User: The target is a four helix bundle protein from Cytophagales, possibly just one domain of it: MWDDFEENEEEDESEFDPKAHRDQIYAHPLMKKANEIVSLTHALVGSLDEARKELYGGMMMEDAMIMSAKFAGAEGVNDYIHKMENATIMKVHARHLNSMTYQLAMEETHAEEHLNLLREAIEEFKILFVAWVKGFDSQDRYDDGWGLFV

The starting design is a 91-residue minibinder: LKDELIDIYKNTPQPLIILKLYDAVKDVPPKEAIKALSELYKKAKKDGNDFIAEIIEAVLEREIRKVAPELLETDDYSDEKIEEIVKEVLN

Where do they meet?

Model: On a largely helical face of the target, where nonpolar L40, A43 and L117 lie among charged residues such as K32, K33, E36, E113, E120 and E124. The binder presents helices 2 and 4, plus loop residues P15 and Y77. All structures and binding effects here are computed from modelled interfaces, with nothing measured.

User: The first round changes the binder by I17F+L19F+S38N. What happens?

Model: Predicted affinity rises, and this becomes the working design. In binder helix 2, L19 touches the target's A43 and H114, while the larger F19 also reaches L40, L44 and L117. Binder P15 gains contact with target A43 too. Positions 17 and 38 have no steady target contact before or after, so F19 is the likeliest cause, though this round cannot separate the changes.

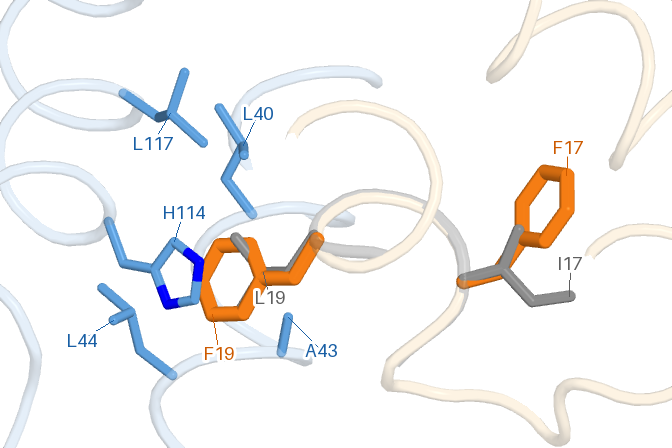
L19F and I17F, with old side chains in gray, new ones in orange, and target L40, A43, L44, H114 and L117 in blue. In every panel, a dashed line is a polar contact in that particular model; the discussion ignores those that don't recur across predictions.

User: What about reverting with F19L alone?

Model: That is predicted to be harmful. Leucine gives up the target's L40, L44 and L117, and binder P15 loses A43. This isolates position 19 and suggests that the broad ring covers the nonpolar patch better. F19 stays.

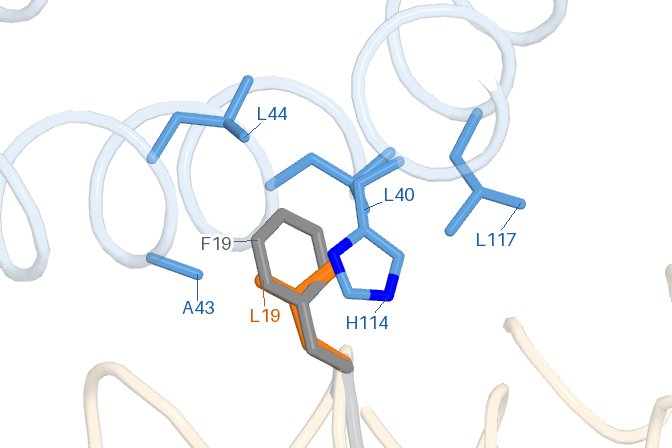
F19L beside target L40, A43, L44, H114 and L117.

User: How does R62Q in helix 4 fare?

Model: The predicted effect is negative. Binder R62 lies against target L117 and forms a salt bridge with E120. Shorter, neutral glutamine does neither, only grazing the target's K33, E36 and E124, so arginine remains.

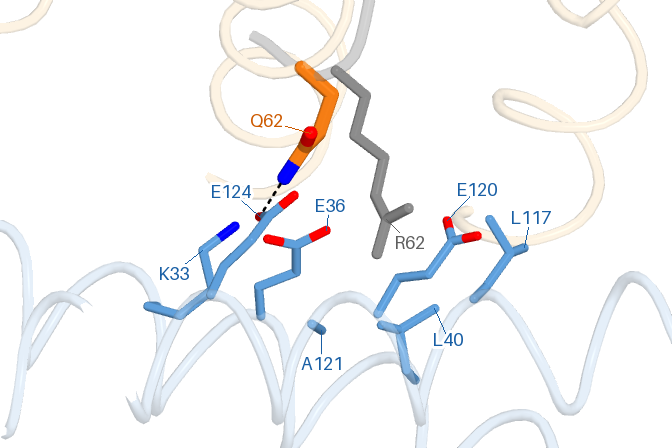
R62Q with target K33, E36, L117, E120 and E124.

User: And V67L, in the same helix?

Model: It is predicted to be harmless, with no clear gain. Neither side chain makes lasting contact with the target, and the working design keeps valine.

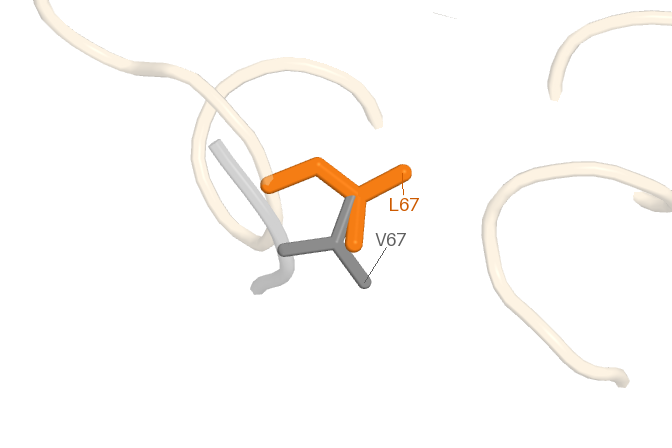
V67L, with no target residue near enough to draw.

User: What does E54Q+A58D+R62E do?

Model: Predicted affinity falls, so these helix 4 changes are dropped. Binder E62 trades the target's L117 and E120 for a salt bridge with K33, and sits near the like-charged E36. Binder D58 touches E36 as alanine does, but brings another negative charge. Q54 still brushes target K32 and loses a faint contact with N35, while binder E61 gains a bridge to K32. Repulsion around E36 may outweigh the new bridges.

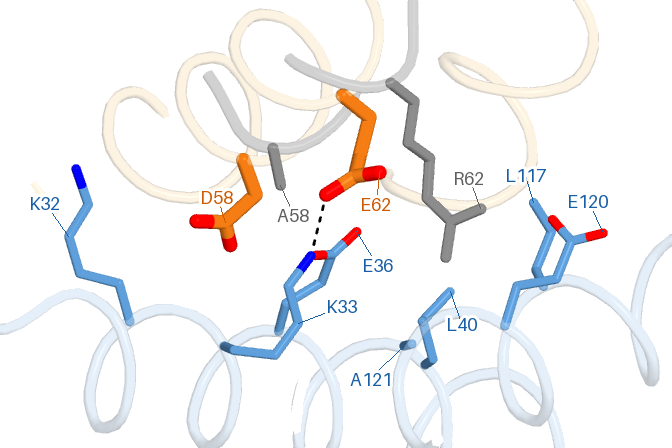
R62E and A58D among target K32, K33, E36, L117 and E120.

User: Next is F19A+E54D+E57Y.

Model: This is predicted to be severely damaging, and the binder shifts position. Of the target patch that F19 covers, A19 only skims H114. Binder Y57 cannot keep glutamate's salt bridge to target K32, although D54 gains a hydrogen bond to S39. Binder P15 slides from the target's H42 and A43 to G46 and S47. Losing the ring probably contributes, but the changes are not separated, and none is kept.

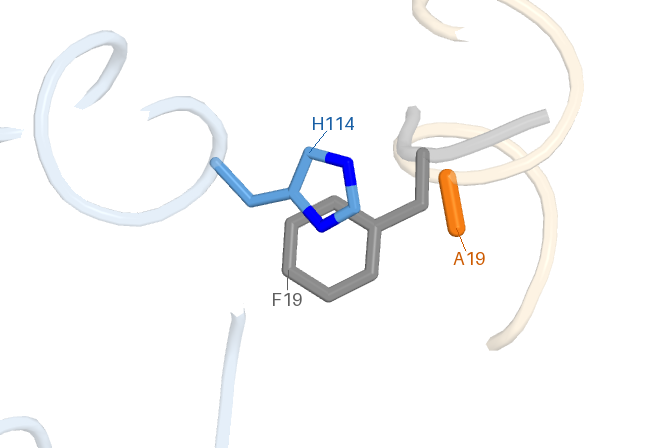
F19A near target H114, with the old binder laid onto the new pose.

User: What comes of P15N+F17L+E57K?

Model: Predicted affinity drops steeply, and the set is discarded. In the binder's loop, N15 keeps target H42 but loses A43. K57 replaces a salt bridge to target K32 with a like-charge pairing, even as binder E54 forms its own bridge there. Position 17 stays out of contact. The charge reversal and the loss of proline's rigidity are both plausible causes.

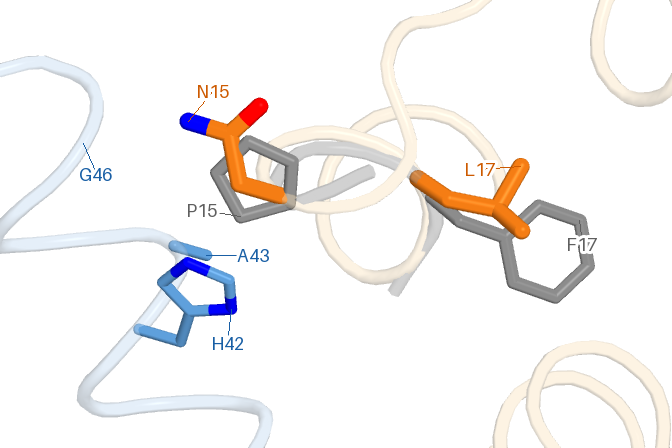
P15N and F17L, with target H42, A43 and G46.

User: How about I18Y+K26H+A58R?

Model: The predicted effect is strongly negative. In binder helix 2, I18 rests against target S39 and L40. Y18 leaves S39, reaches L117 and hydrogen-bonds to E36, while binder F19 loses L40 and P15 loses A43. H26 turns lysine's salt bridge with target E113 into a hydrogen bond, and R58 still touches E36. The added bulk may disturb the close fit, and the working design stands.

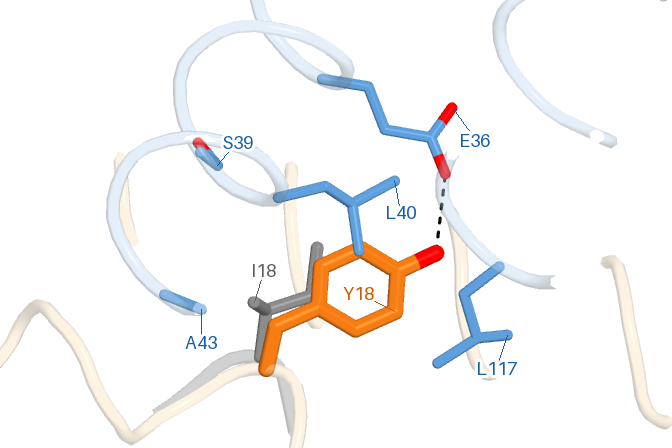
I18Y beside target E36, S39, L40, A43 and L117.

User: What is the outcome for R62K?

Model: It is predicted to be harmful and is not adopted. Lysine preserves the salt bridge to target E120 but loses L117. Positive charge alone seems insufficient, and arginine's longer reach and flat tip may let it serve both residues.

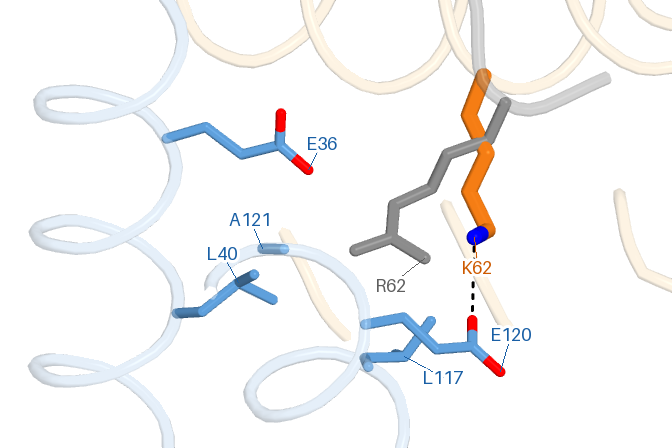
R62K with target E36, L117 and E120.

User: And P15N+K26M+E57K?

Model: Predicted affinity falls sharply, and the model settles on no reliable arrangement, so the new contacts cannot be read. The changes remove the proline that meets target H42 and A43, along with the charges that pair with E113 and K32. No single one can be blamed, and all are dropped.

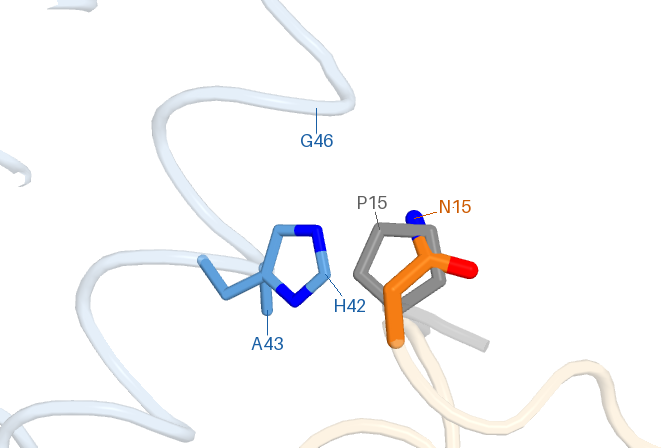
P15N with target H42, A43 and G46.

User: What does R62F give?

Model: It is predicted to be very damaging. Phenylalanine maintains contact with target L117 but cannot pair with E120, and binder K26 fits less closely against E113. Taken with lysine and glutamine, this suggests that the position needs both charge and nonpolar contact. R62 is retained.

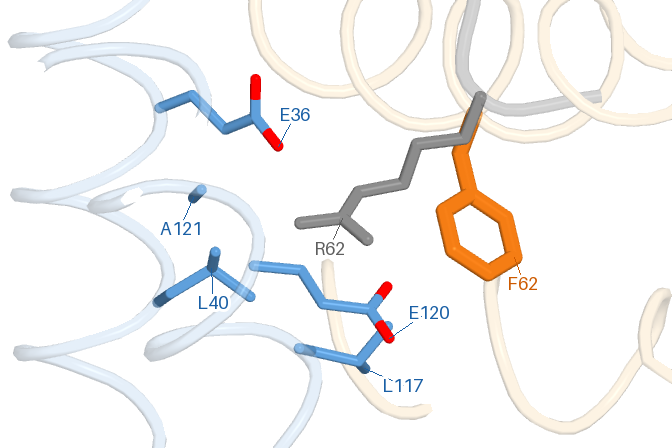
R62F beside target E36, L117 and E120.

User: How does F19Y compare with the working design?

Model: Predicted affinity is much lower, so phenylalanine stays. Tyrosine still meets the target's A43, L44, H114 and L117 but loses L40, while binder P15 picks up G46. The added hydroxyl is probably hard to accommodate in this snug, mostly nonpolar patch.

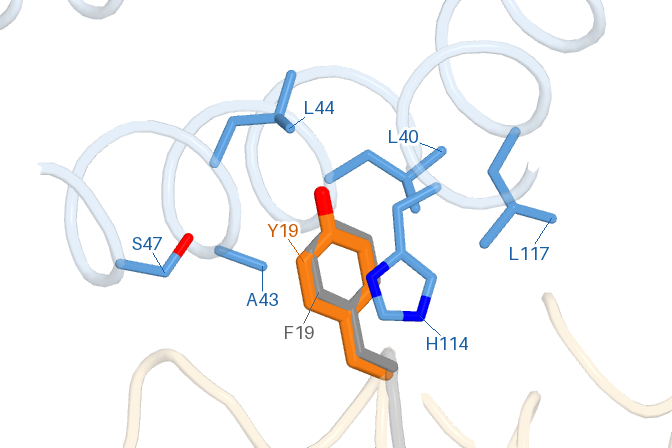
F19Y among target L40, A43, L44, S47, H114 and L117.

User: What follows from I18V+R62M+Y77A?

Model: The combination is predicted to be highly damaging and is set aside. Binder V18 holds target L40 but loses S39, and M62 holds L117 without the bridge to E120. In the loop, Y77 lies along the target's A27, H28 and P29, whereas A77 meets K32 instead, partly through a backbone hydrogen bond. Binder F19 also loses L40, and P15 loses A43. The cost may be shared among these sites.

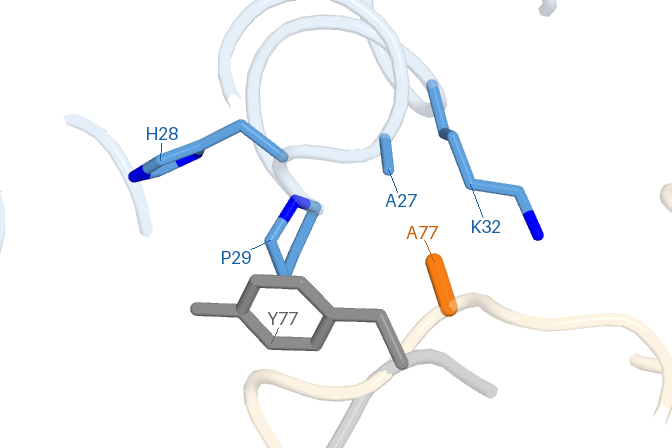
Y77A with target A27, H28, P29 and K32.

User: What about K2L, in helix 1?

Model: The predicted effect is strongly positive, and K2L joins the working design. Neither lysine nor leucine has steady contact with the target. Elsewhere, binder E54 gains a salt bridge to target K32 and E61 gains one to K33, though E61 also nears the like-charged E36 and Y77 loses H28. The effect appears indirect, and the contacts do not show how position 2 produces it.

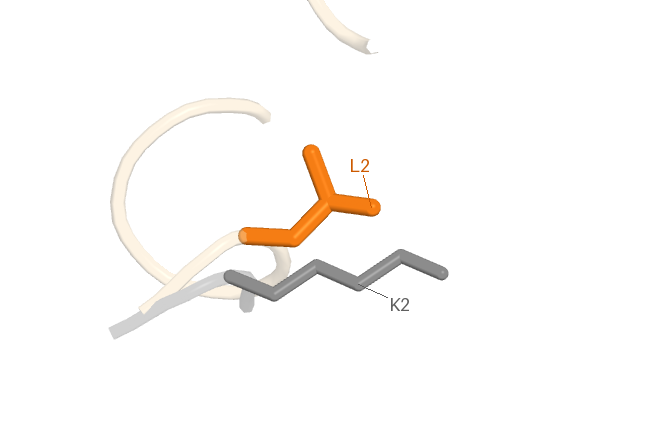
K2L, with no target residue within drawing range.

User: And K42E, in helix 3?

Model: It is predicted to be tolerated, leaving things about level. Binder position 42 stays clear of the target with either charge. The bridge from binder E54 to target K32 disappears, which suggests that this pair matters little by itself. K42 stays.

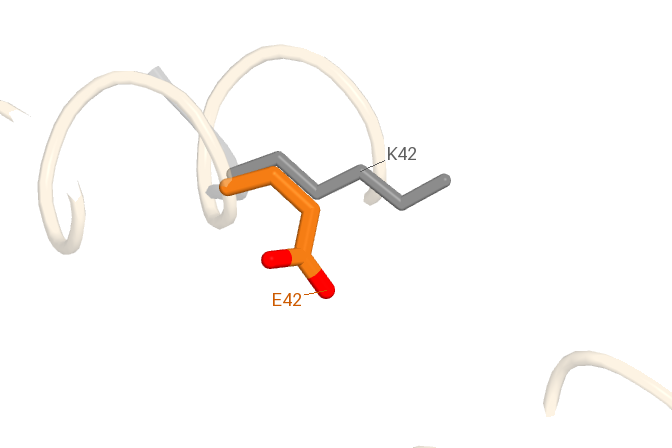
K42E, with no target residue close enough to show.

User: How does I18V+R65I+D76Y turn out?

Model: Predicted affinity falls a long way, and nothing is carried forward. Binder V18 again loses target S39. In helix 4, I65 gives up arginine's salt bridge with target E124, though it also escapes the like-charged K33. Loop residue Y76 settles against the target's Q24, A27 and H28, where aspartate only brushes A27 and P29. That apparently cannot offset the losses, which include the bridges from binder E54 and E61.

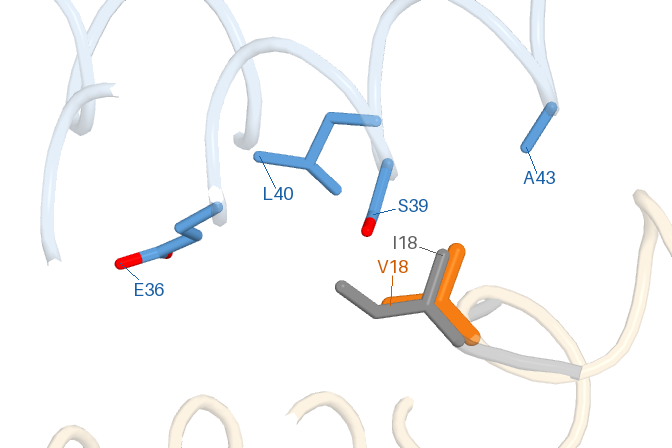
I18V beside target E36, S39, L40 and A43.

User: What does I18M do alone?

Model: It is predicted to be very harmful, so isoleucine remains. Methionine keeps target S39 and L40 and adds E36, but binder P15 loses A43, and E54 and E61 lose their salt bridges. The longer, flexible chain may seat the binder less well than compact, branched isoleucine.

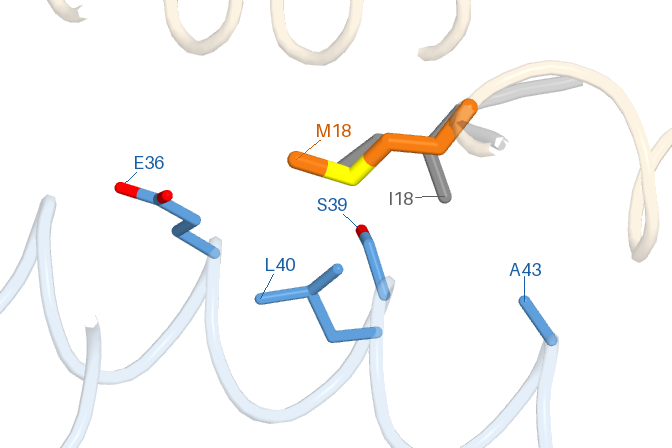
I18M with target E36, S39, L40 and A43.

User: Which design comes out best overall?

Model: The one carrying K2L+I17F+L19F+S38N, with predicted affinity far above the start and a confidently modelled interface: LLDELIDIYKNTPQPLFIFKLYDAVKDVPPKEAIKALNELYKKAKKDGNDFIAEIIEAVLEREIRKVAPELLETDDYSDEKIEEIVKEVLN

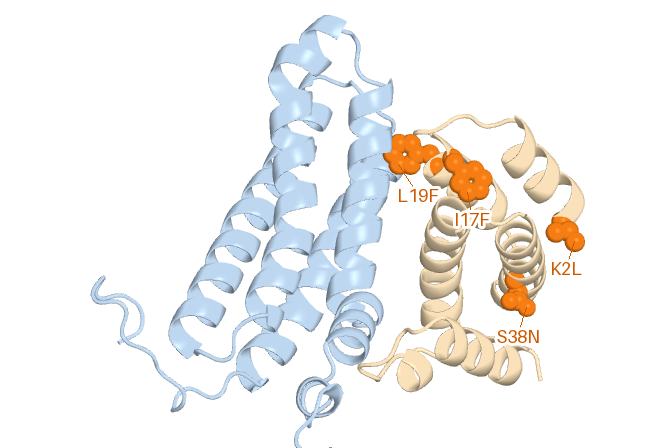
The final complex, with the target in pale blue, the binder in pale orange and side chains that differ from the start as orange spheres.

User: What does this target want from a binder?

Model: The predictions favor a closely fitted nonpolar center. Binder F19 covers the target's L40, A43, L44, H114 and L117, with I18 beside it against S39 and L40. Arginine is preferred at binder position 62, where in the final model it lies against target L117 and bridges to E36 and E120. Leucine at binder position 2 is also favored, for reasons the contacts leave open.

Around that center, the favored design matches charges, pairing binder K26 with target E113, E57 with K32, and R65 with E124. Binder P15 meets target H42 and A43, and Y77 meets the region around P29. These positions change only in combinations, so their individual worth is less certain.

The predictions argue against a smaller or hydroxyl-bearing side chain at binder position 19, methionine at 18, and replacements at 62 that give up either the positive charge or the contact with target L117. With less certainty, they also disfavor a positive charge facing the target's K32 and extra negative charge beside its E36.